Our target is the protein translation factor SUI1 homolog from Mesangiospermae.

Here is its sequence: MSDLDIQIPTAFDPFSEANAGDSGAAAGSKDYVHVRIQQRNGRKSLTTVQGLKKEFSYNKILKDLKKEFCCNGTVVQDPELGQVIQLQGDQRKNVSNFLVQAGIVKKEHIKIHGF

And here is our starting nanobody, numbered sequentially along the chain: QVQLVESGGGLVQAGGSLRLSCAASGISVSRYTLAWYRQDPGKQRALVARIGLLGATNYDDSVKGRFTISRDNAKNTVHLQMNSLKPEDTAVYYCNADGLLEDDEYWGQGTQVTVSS

Predicted structure:
Amino acid sequence: MSDLDIQIPTAFDPFSEANAGDSGAAAGSKDYVHVRIQQRNGRKSLTTVQGLKKEFSYNKILKDLKKEFCCNGTVVQDPELGQVIQLQGDQRKNVSNFLVQAGIVKKEHIKIHGF
Amino acid sequence: QVQLVESGGGLVQAGGSLRLSCAASGISVSRYTLAWYRQDPGKQRALVARIGLLGATNYDDSVKGRFTISRDNAKNTVHLQMNSLKPEDTAVYYCNADGLLEDDEYWGQGTQVTVSS
Repeated sequence: MSDLDIQIPTAFDPFSEANAGDSGAAAGSKDYVHVRIQQRNGRKSLTTVQGLKKEFSYNKILKDLKKEFCCNGTVVQDPELGQVIQLQGDQRKNVSNFLVQAGIVKKEHIKIHGF
Repeated sequence: QVQLVESGGGLVQAGGSLRLSCAASGISVSRYTLAWYRQDPGKQRALVARIGLLGATNYDDSVKGRFTISRDNAKNTVHLQMNSLKPEDTAVYYCNADGLLEDDEYWGQGTQVTVSS
């Protein structure tokens, strides 16, 4: 097991390496929630969620997402983006549907990147 | 102003069935994870069954195959169908609704289920 995970770049690198994300969009600049996929060579894909409002409990959202999608996940703190939810696999569609149904964000305020 | 009101508890013989119901007011259950908990005297409340916003269910191992949680968002209710009841199922059962904001969790008053041998 190499130390590659220890050397994971800043929050932008996981978002842009597999699929060219909107590198010009800053987190929270338009109050959007950004849902991205990161594909890694030889590794499972990751879905990231950033830009959720601070009033929400990220840990409760993560708990529900893990149970709804039967996937692993974690909340990470990014120096520039704040809290970011990471989920194992391509959960972009599932997360977007969950966030809208739970009333966390309107569909028009979600940006799905990578397709 | 949020209220969760349980009904359907009572006394039943072992092997019987009960259907617990929980009616919510002041919230739309469609935006909440819904659950049933039980409490034995002197113990913390323990999860019995949970149903998420998208319908995923989770059960305590002791009730799998016997209990079924369901939600009816149109009627603003959650139910627990309790089949093949055992004396060990005797407890106070609580309805729970847990949302995704801070301080967005609500509890019912509890309903007694007593299973006689």

Every structure and outcome that follows is a computational prediction, and none comes from an experiment.

## Variant 1: L101K

We begin in the binder's CDR3 with L101K, and predicted affinity rises. Leu101 rests against the target's Glu55 and Phe56, while its backbone hydrogen bonds to target Lys60. Lysine keeps all of that and adds a salt bridge with Glu55. The likely advantage is that its long carbon chain can stand in for leucine while its tip meets an opposite charge. This becomes the running best.

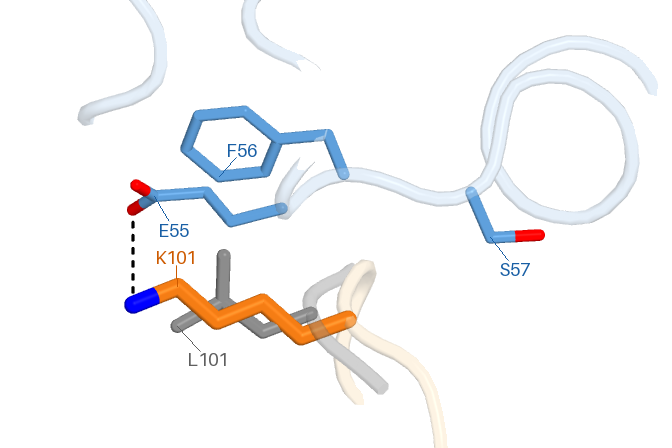
L101K, with the old side chain in gray, the new one in orange, and target Glu55, Phe56 and Ser57 in blue. Here and below, any dashes link polar atoms that lie close in one sampled model; some don't hold up in repeat predictions, and the text doesn't count them.

## Variant 2: R50W

Over in CDR2, R50W gives a poorer predicted binder. In the running best, Arg50 forms a salt bridge with target Asp64 and lies against Lys67 on the same helix. Tryptophan keeps the contact with Lys67 but has no charge to offer Asp64. In this setting it seems to give up an interaction and get nothing back, so we keep arginine.

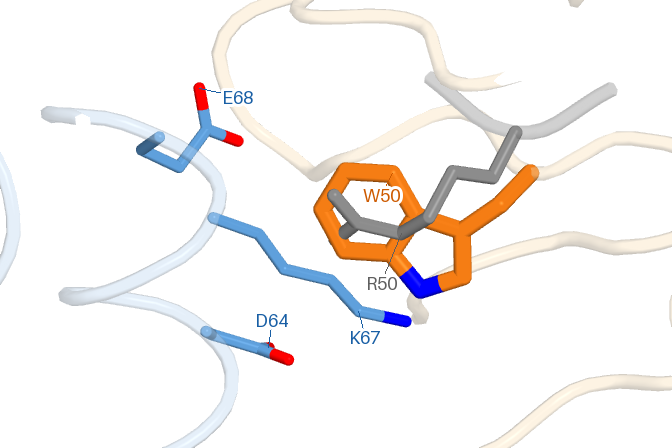
R50W beside target Asp64, Lys67 and Glu68.

## Variant 3: S30R

Next comes S30R in CDR1, which leaves predicted affinity about where it was. Ser30 only grazes the target's Gln101, and arginine, for all its extra reach, does no more. This side chain appears to lie at the edge of the interface. The running best is unchanged.

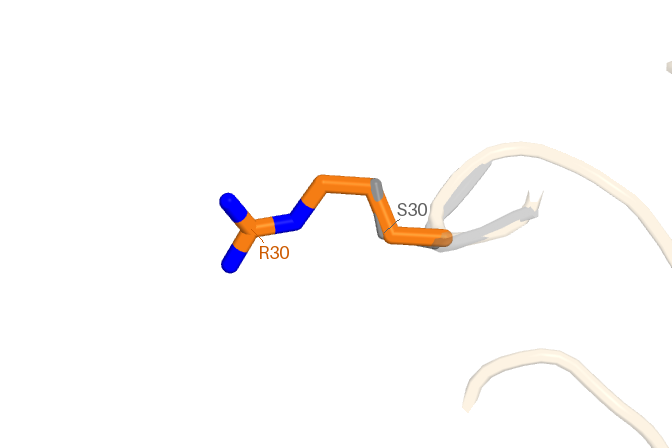
S30R, with no target residue near enough to be drawn.

## Variant 4: R50N

Back at position 50, R50N is expected to reduce affinity. Asparagine hydrogen bonds to target Lys67, and the binder's Ala56 comes into contact with that lysine too. But arginine's salt bridge with target Asp64 is gone, as is its own packing against Lys67. A short, neutral side chain apparently cannot make up the difference, and we set it aside.

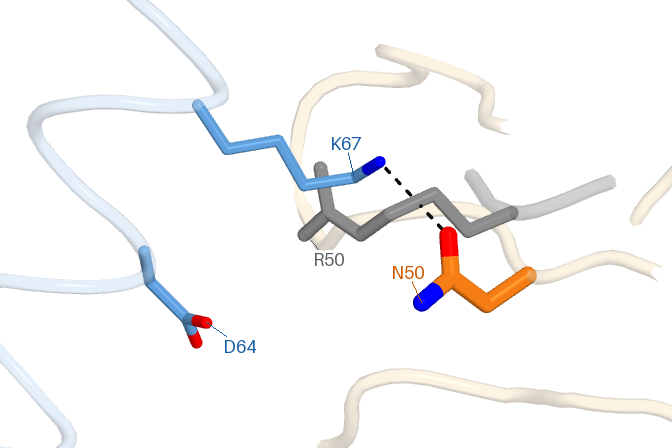
R50N with target Asp64 and Lys67.

## Variant 5: T33V+K101L

Now take T33V+K101L, in CDR1 and CDR3. Predicted affinity falls sharply, and no reliable complex emerges. The binder's Thr33 had a hydrogen bond to target Asp64, and its Lys101 had the salt bridge with target Glu55. Neither new side chain can supply those interactions.

Notice that K101L simply restores the original leucine, so this is our starting nanobody with T33V alone. That points to valine as a real liability, perhaps because it presents a methyl group to the charged Asp64 in place of a hydroxyl. We keep neither mutation.

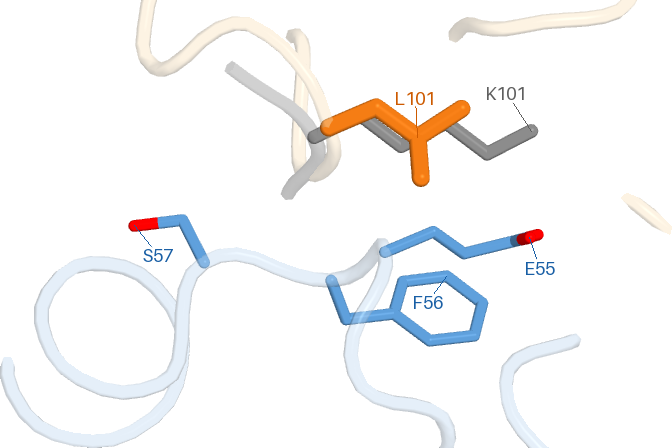
The K101L mutation near target Glu55, Phe56 and Ser57.

## Variant 6: L54S

With L54S in CDR2, predicted affinity is lower. Leu54 nestles against the target's Glu68, Phe69, Phe98 and Gln101. Serine retains the backbone hydrogen bond to Glu68 and adds one from its side chain, but the packing disappears, and binder Ala56 loses its backbone bond to Glu68. The suggestion is that this partly aromatic patch values nonpolar bulk over a hydroxyl. Leucine stays.

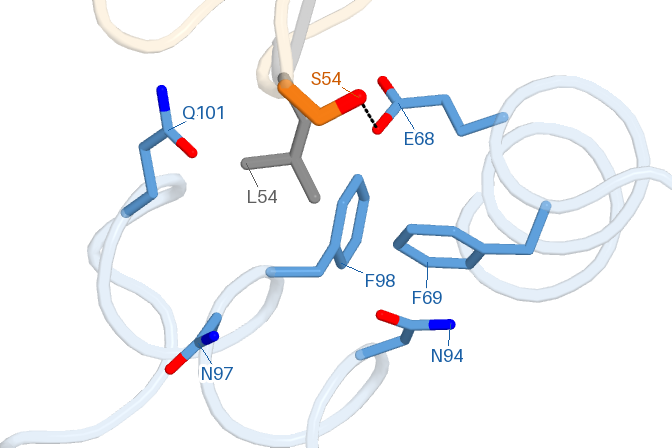
L54S among target Glu68, Phe69, Asn94, Asn97, Phe98 and Gln101.

## Variant 7: L54A+K101I

The pair L54A+K101I makes a far poorer predicted binder, one that cannot be placed on the target with confidence. Alanine removes most of the side chain that lay against target Phe69 and Phe98, and isoleucine removes the charge that paired with target Glu55. Both losses could matter, but we cannot divide the blame. Neither is carried forward.

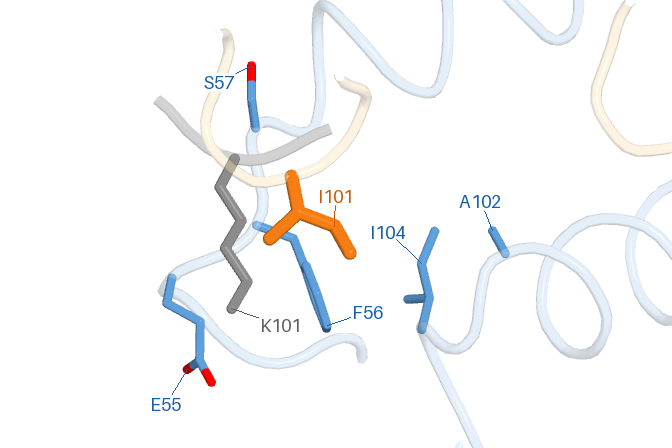
The K101I mutation with target Glu55, Phe56, Ser57, Ala102 and Ile104.

## Variant 8: L100A

In CDR3, L100A is expected to enhance affinity. Leu100 touches the target's Lys60, Ile61, Phe98 and Ile104. Alanine keeps both isoleucines, gives up Lys60 and Phe98, and picks up Phe56, while the backbone-to-backbone hydrogen bond with target Ser57 holds. Elsewhere, binder Ser30 gains a backbone hydrogen bond to target Gln101.

Why would less side chain help? Possibly leucine is a little too large for this hydrophobic spot, and trimming it lets the binder settle more comfortably. Ala100 joins Lys101 in the running best.

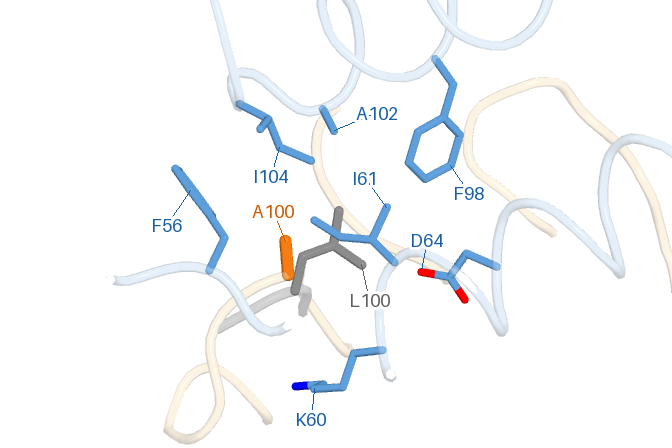
L100A surrounded by target Phe56, Lys60, Ile61, Asp64, Phe98, Ala102 and Ile104.

## Variant 9: G52N

Turning to G52N in CDR2, we find predicted affinity much lower. Gly52 hardly meets target Glu68, and the variant yields no trustworthy structure of the complex, so the contacts do not explain the result. The loop may need glycine's small size or its unusual backbone freedom. We keep the glycine.

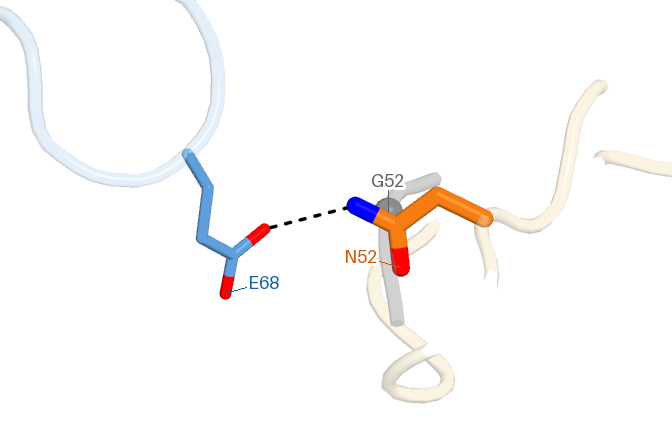
G52N next to target Glu68.

## Variant 10: K101R

K101R comes out about level by the score. Arginine does what lysine does: it lies along target Glu55 and Phe56, forms the salt bridge with Glu55, and keeps the backbone hydrogen bond to target Lys60. Either long, positive side chain seems to serve, and the running best retains lysine.

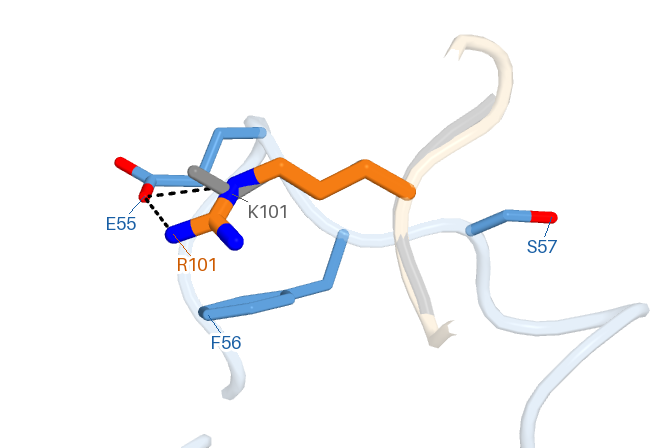
K101R alongside target Glu55, Phe56 and Ser57.

## Variant 11: L53E

When we make L53E in CDR2, predicted affinity falls steeply, leaving no dependable binding mode. Leu53 was resting on the target's Phe98, Gln101 and Ala102, with its backbone bonded to target Glu68. Glutamate would bring a negative charge onto a largely nonpolar surface and near another acid, which plausibly accounts for the drop. The mutation is discarded.

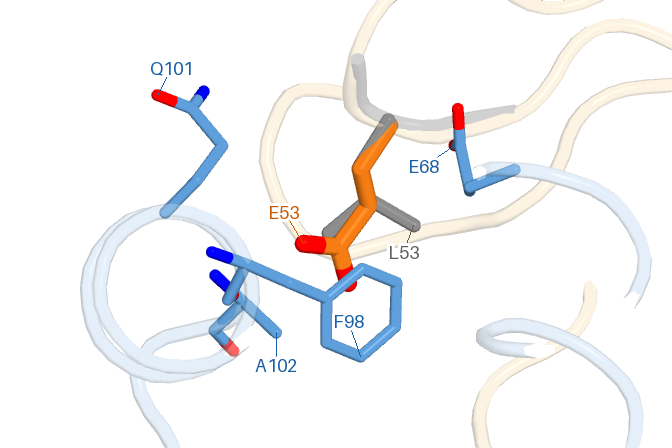
L53E laid onto the earlier design's pose, with target Glu68, Phe98, Gln101 and Ala102.

## Variant 12: A100V

With A100V, predicted affinity is essentially unchanged. Valine touches the same target residues as alanine, namely Phe56, Ile61 and Ile104, and preserves the backbone pairing with Ser57. There seems to be room for a small branched side chain, though no reward for it. We stay with alanine.

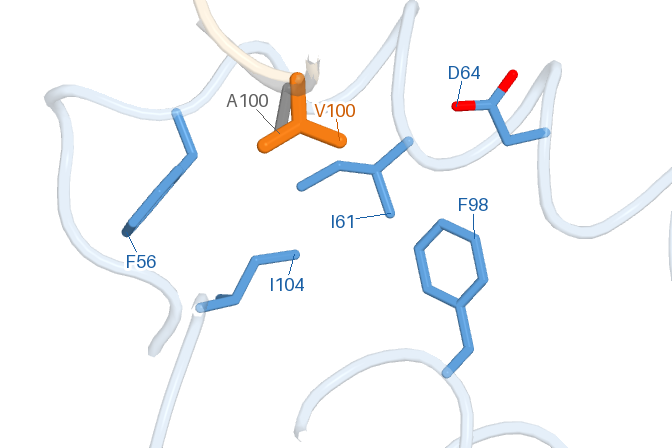
A100V among target Phe56, Ile61, Asp64, Phe98 and Ile104.

## Variant 13: L54D+G55K

Changing two CDR2 neighbors, L54D+G55K, gives a design that is far inferior by the score and has no convincing placement on the target. Aspartate would put a charge where Leu54 meets target Phe69 and Phe98, right beside the acidic Glu68. Lysine replaces a glycine that only brushes Glu68, and might strain the loop. We cannot separate these effects, and both mutations are dropped.

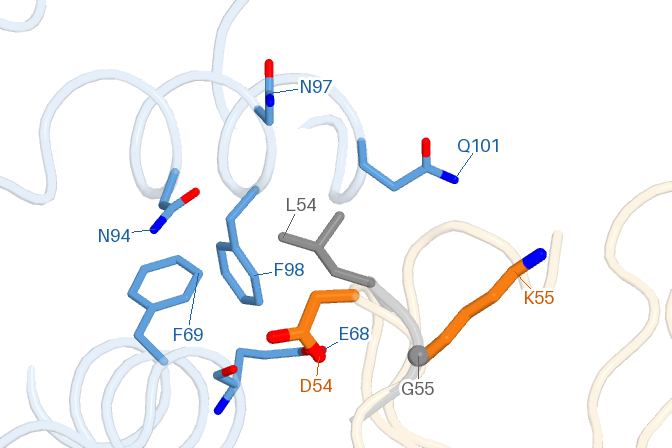
L54D+G55K laid onto the earlier design's pose, with target Glu68, Phe69, Asn94, Asn97, Phe98 and Gln101.

## Variant 14: G55S

On its own, G55S has little effect on predicted affinity. Serine, like glycine, makes only glancing contact with target Glu68. So binder position 55 does not strictly need glycine here, although that tells us little about something as large as lysine. The running best stays as it is.

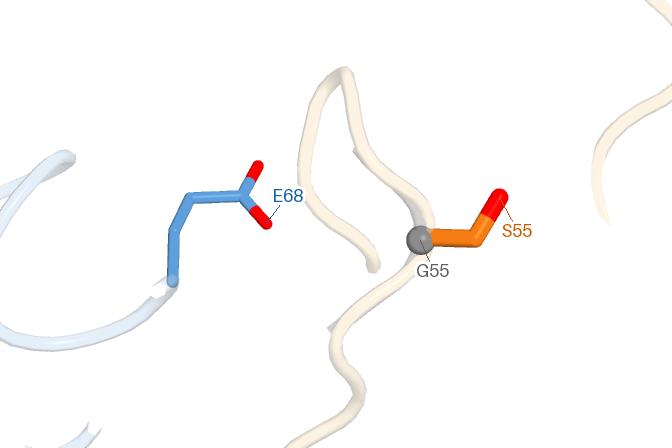
G55S near target Glu68.

## Variant 15: A100G

Returning to CDR3, A100G is expected to reduce affinity greatly, and the complex is no longer modelled with confidence. Glycine could in principle still bond to the backbone of target Ser57, but it lacks the methyl group that touches target Phe56, Ile61 and Ile104, and it may loosen the loop. Taken with leucine and valine, this suggests that the position needs some nonpolar side chain, preferably a small one. Alanine remains.

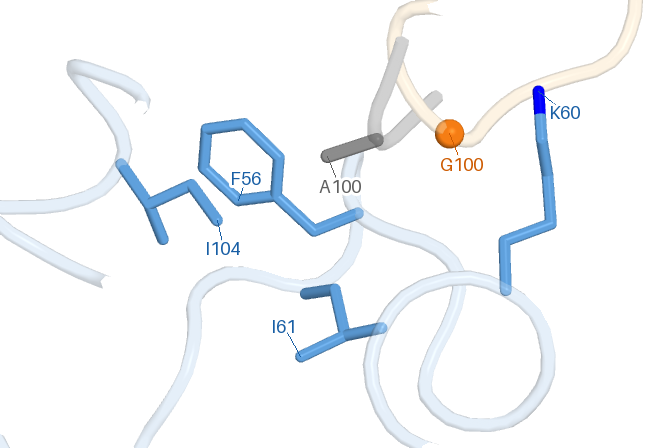
A100G laid onto the earlier design's pose, with target Phe56, Lys60, Ile61 and Ile104.

## Variant 16: R50W+L53Y

Now consider R50W+L53Y in CDR2. This is a better predicted binder. In the running best, Arg50 no longer has its salt bridge with target Asp64, and it sits against target Lys67, close to a like charge. Tryptophan removes that repulsion and lies against both Asp64 and Lys67. Tyr53 keeps leucine's backbone bond to target Glu68 and its contacts with target Phe98 and Ala102, though not Gln101.

The surroundings adjust as well. Binder Gly55 gains a backbone hydrogen bond to Glu68, Leu54 reaches target Asn97, and Thr33 trades its hydrogen bond to Asp64 for packing. The binder's Ser30 loses its backbone bond to Gln101, and its Arg31 stops packing against Ala102.

Remember that R50W alone lowered predicted affinity, in a design that still had Leu53 and Leu100. Tryptophan may suit these new surroundings, or tyrosine may outweigh its cost. The credit goes to the pair, and both enter the running best.

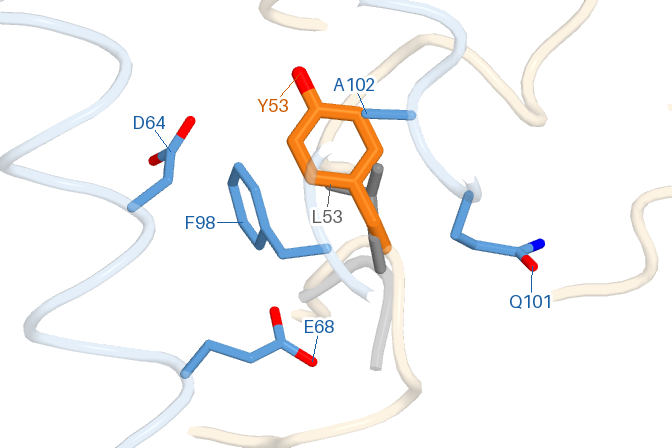
The L53Y mutation with target Asp64, Glu68, Phe98, Gln101 and Ala102.

## Variant 17: G99L

G99L, in CDR3, produces a much poorer predicted binder, with no credible bound arrangement. Gly99 uses its backbone to hydrogen bond to target Lys60. A leucine there may crowd that lysine or bend the loop away from it, though we have no reliable new contacts to check. We leave glycine in place.

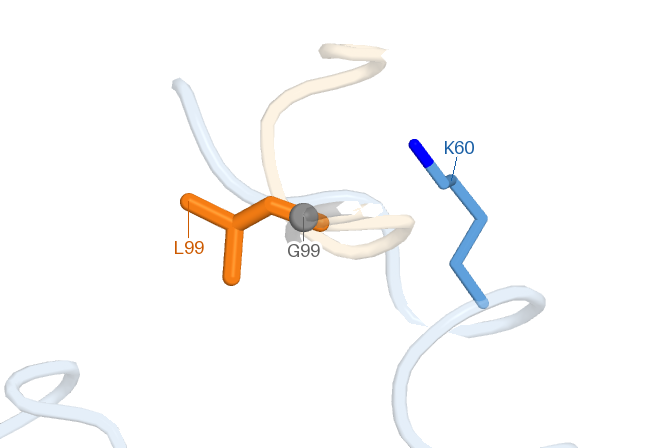
G99L laid onto the earlier design's pose, beside target Lys60.

## Variant 18: Y53S

After Y53S, predicted affinity falls. Serine maintains the backbone hydrogen bond to target Glu68 but loses the ring's contacts with target Phe98 and Ala102. The binder's Ser30 and Arg31 regain their earlier contacts, while its Thr33 loses the packing against target Asp64 and its Gly55 the bond to Glu68. As with glutamate, the reasonable reading is that position 53 needs a sizeable hydrophobic surface. Tyrosine is retained.

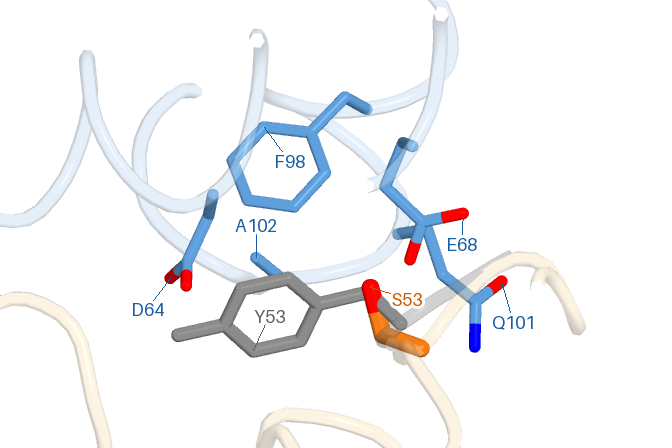
Y53S with target Asp64, Glu68, Phe98, Gln101 and Ala102.

## Variant 19: R31Q

With R31Q in CDR1, predicted affinity holds roughly steady. Arg31 just skims the target's Ala102 and Gly103, and glutamine skims only Ala102. The charge seems to contribute little at this peripheral position, and the mutation is not adopted.

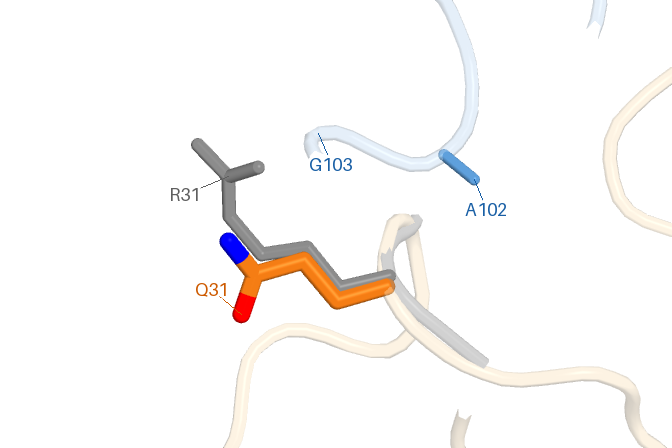
R31Q near target Ala102 and Gly103.

## What this target wants

The best design overall carries R50W+L53Y+L100A+L101K. Its predicted affinity is far higher than that of our starting nanobody, and its interface is modelled with confidence.

Here is its sequence: QVQLVESGGGLVQAGGSLRLSCAASGISVSRYTLAWYRQDPGKQRALVAWIGYLGATNYDDSVKGRFTISRDNAKNTVHLQMNSLKPEDTAVYYCNADGAKEDDEYWGQGTQVTVSS

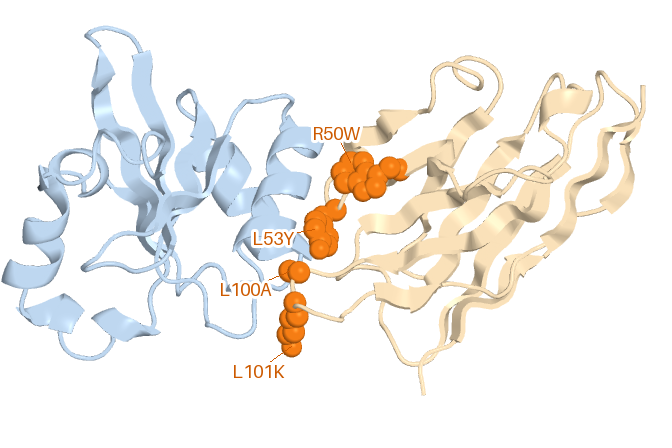
The whole final complex, with the target in pale blue, the binder in pale orange, and side chains that differ from the start as orange spheres.

So what should you take away? The predictions favor an interface carried by CDR2 and CDR3. In CDR2, the binder's backbone from Tyr53 through Ala56 hydrogen bonds to target Glu68, while Tyr53 and Leu54 cover the patch around target Phe69, Phe98 and Ala102. Both positions do best with large, hydrophobic side chains. Trp50 lies against target Asp64 and Lys67, but is favored only in the company of Tyr53 and Ala100 among the designs we have seen. From CDR1, Thr33 also meets Asp64 and is worth keeping.

In CDR3, the predictions favor a small nonpolar residue at position 100, alanine or valine, against target Phe56, Ile61 and Ile104. At position 101 they favor lysine or arginine, to pair with target Glu55. Around these, binder Asp98 forms a salt bridge with target Lys60, the backbones of Gly99 and Lys101 bond to that same lysine, and binder Glu102 hydrogen bonds to target Ser57.

The mutations tried singly at binder positions 30, 31 and 55 make little difference. What the predictions disfavor is an acidic or small polar residue on the hydrophobic patch, a larger side chain in place of Gly52 or Gly99, and either leucine or glycine at position 100.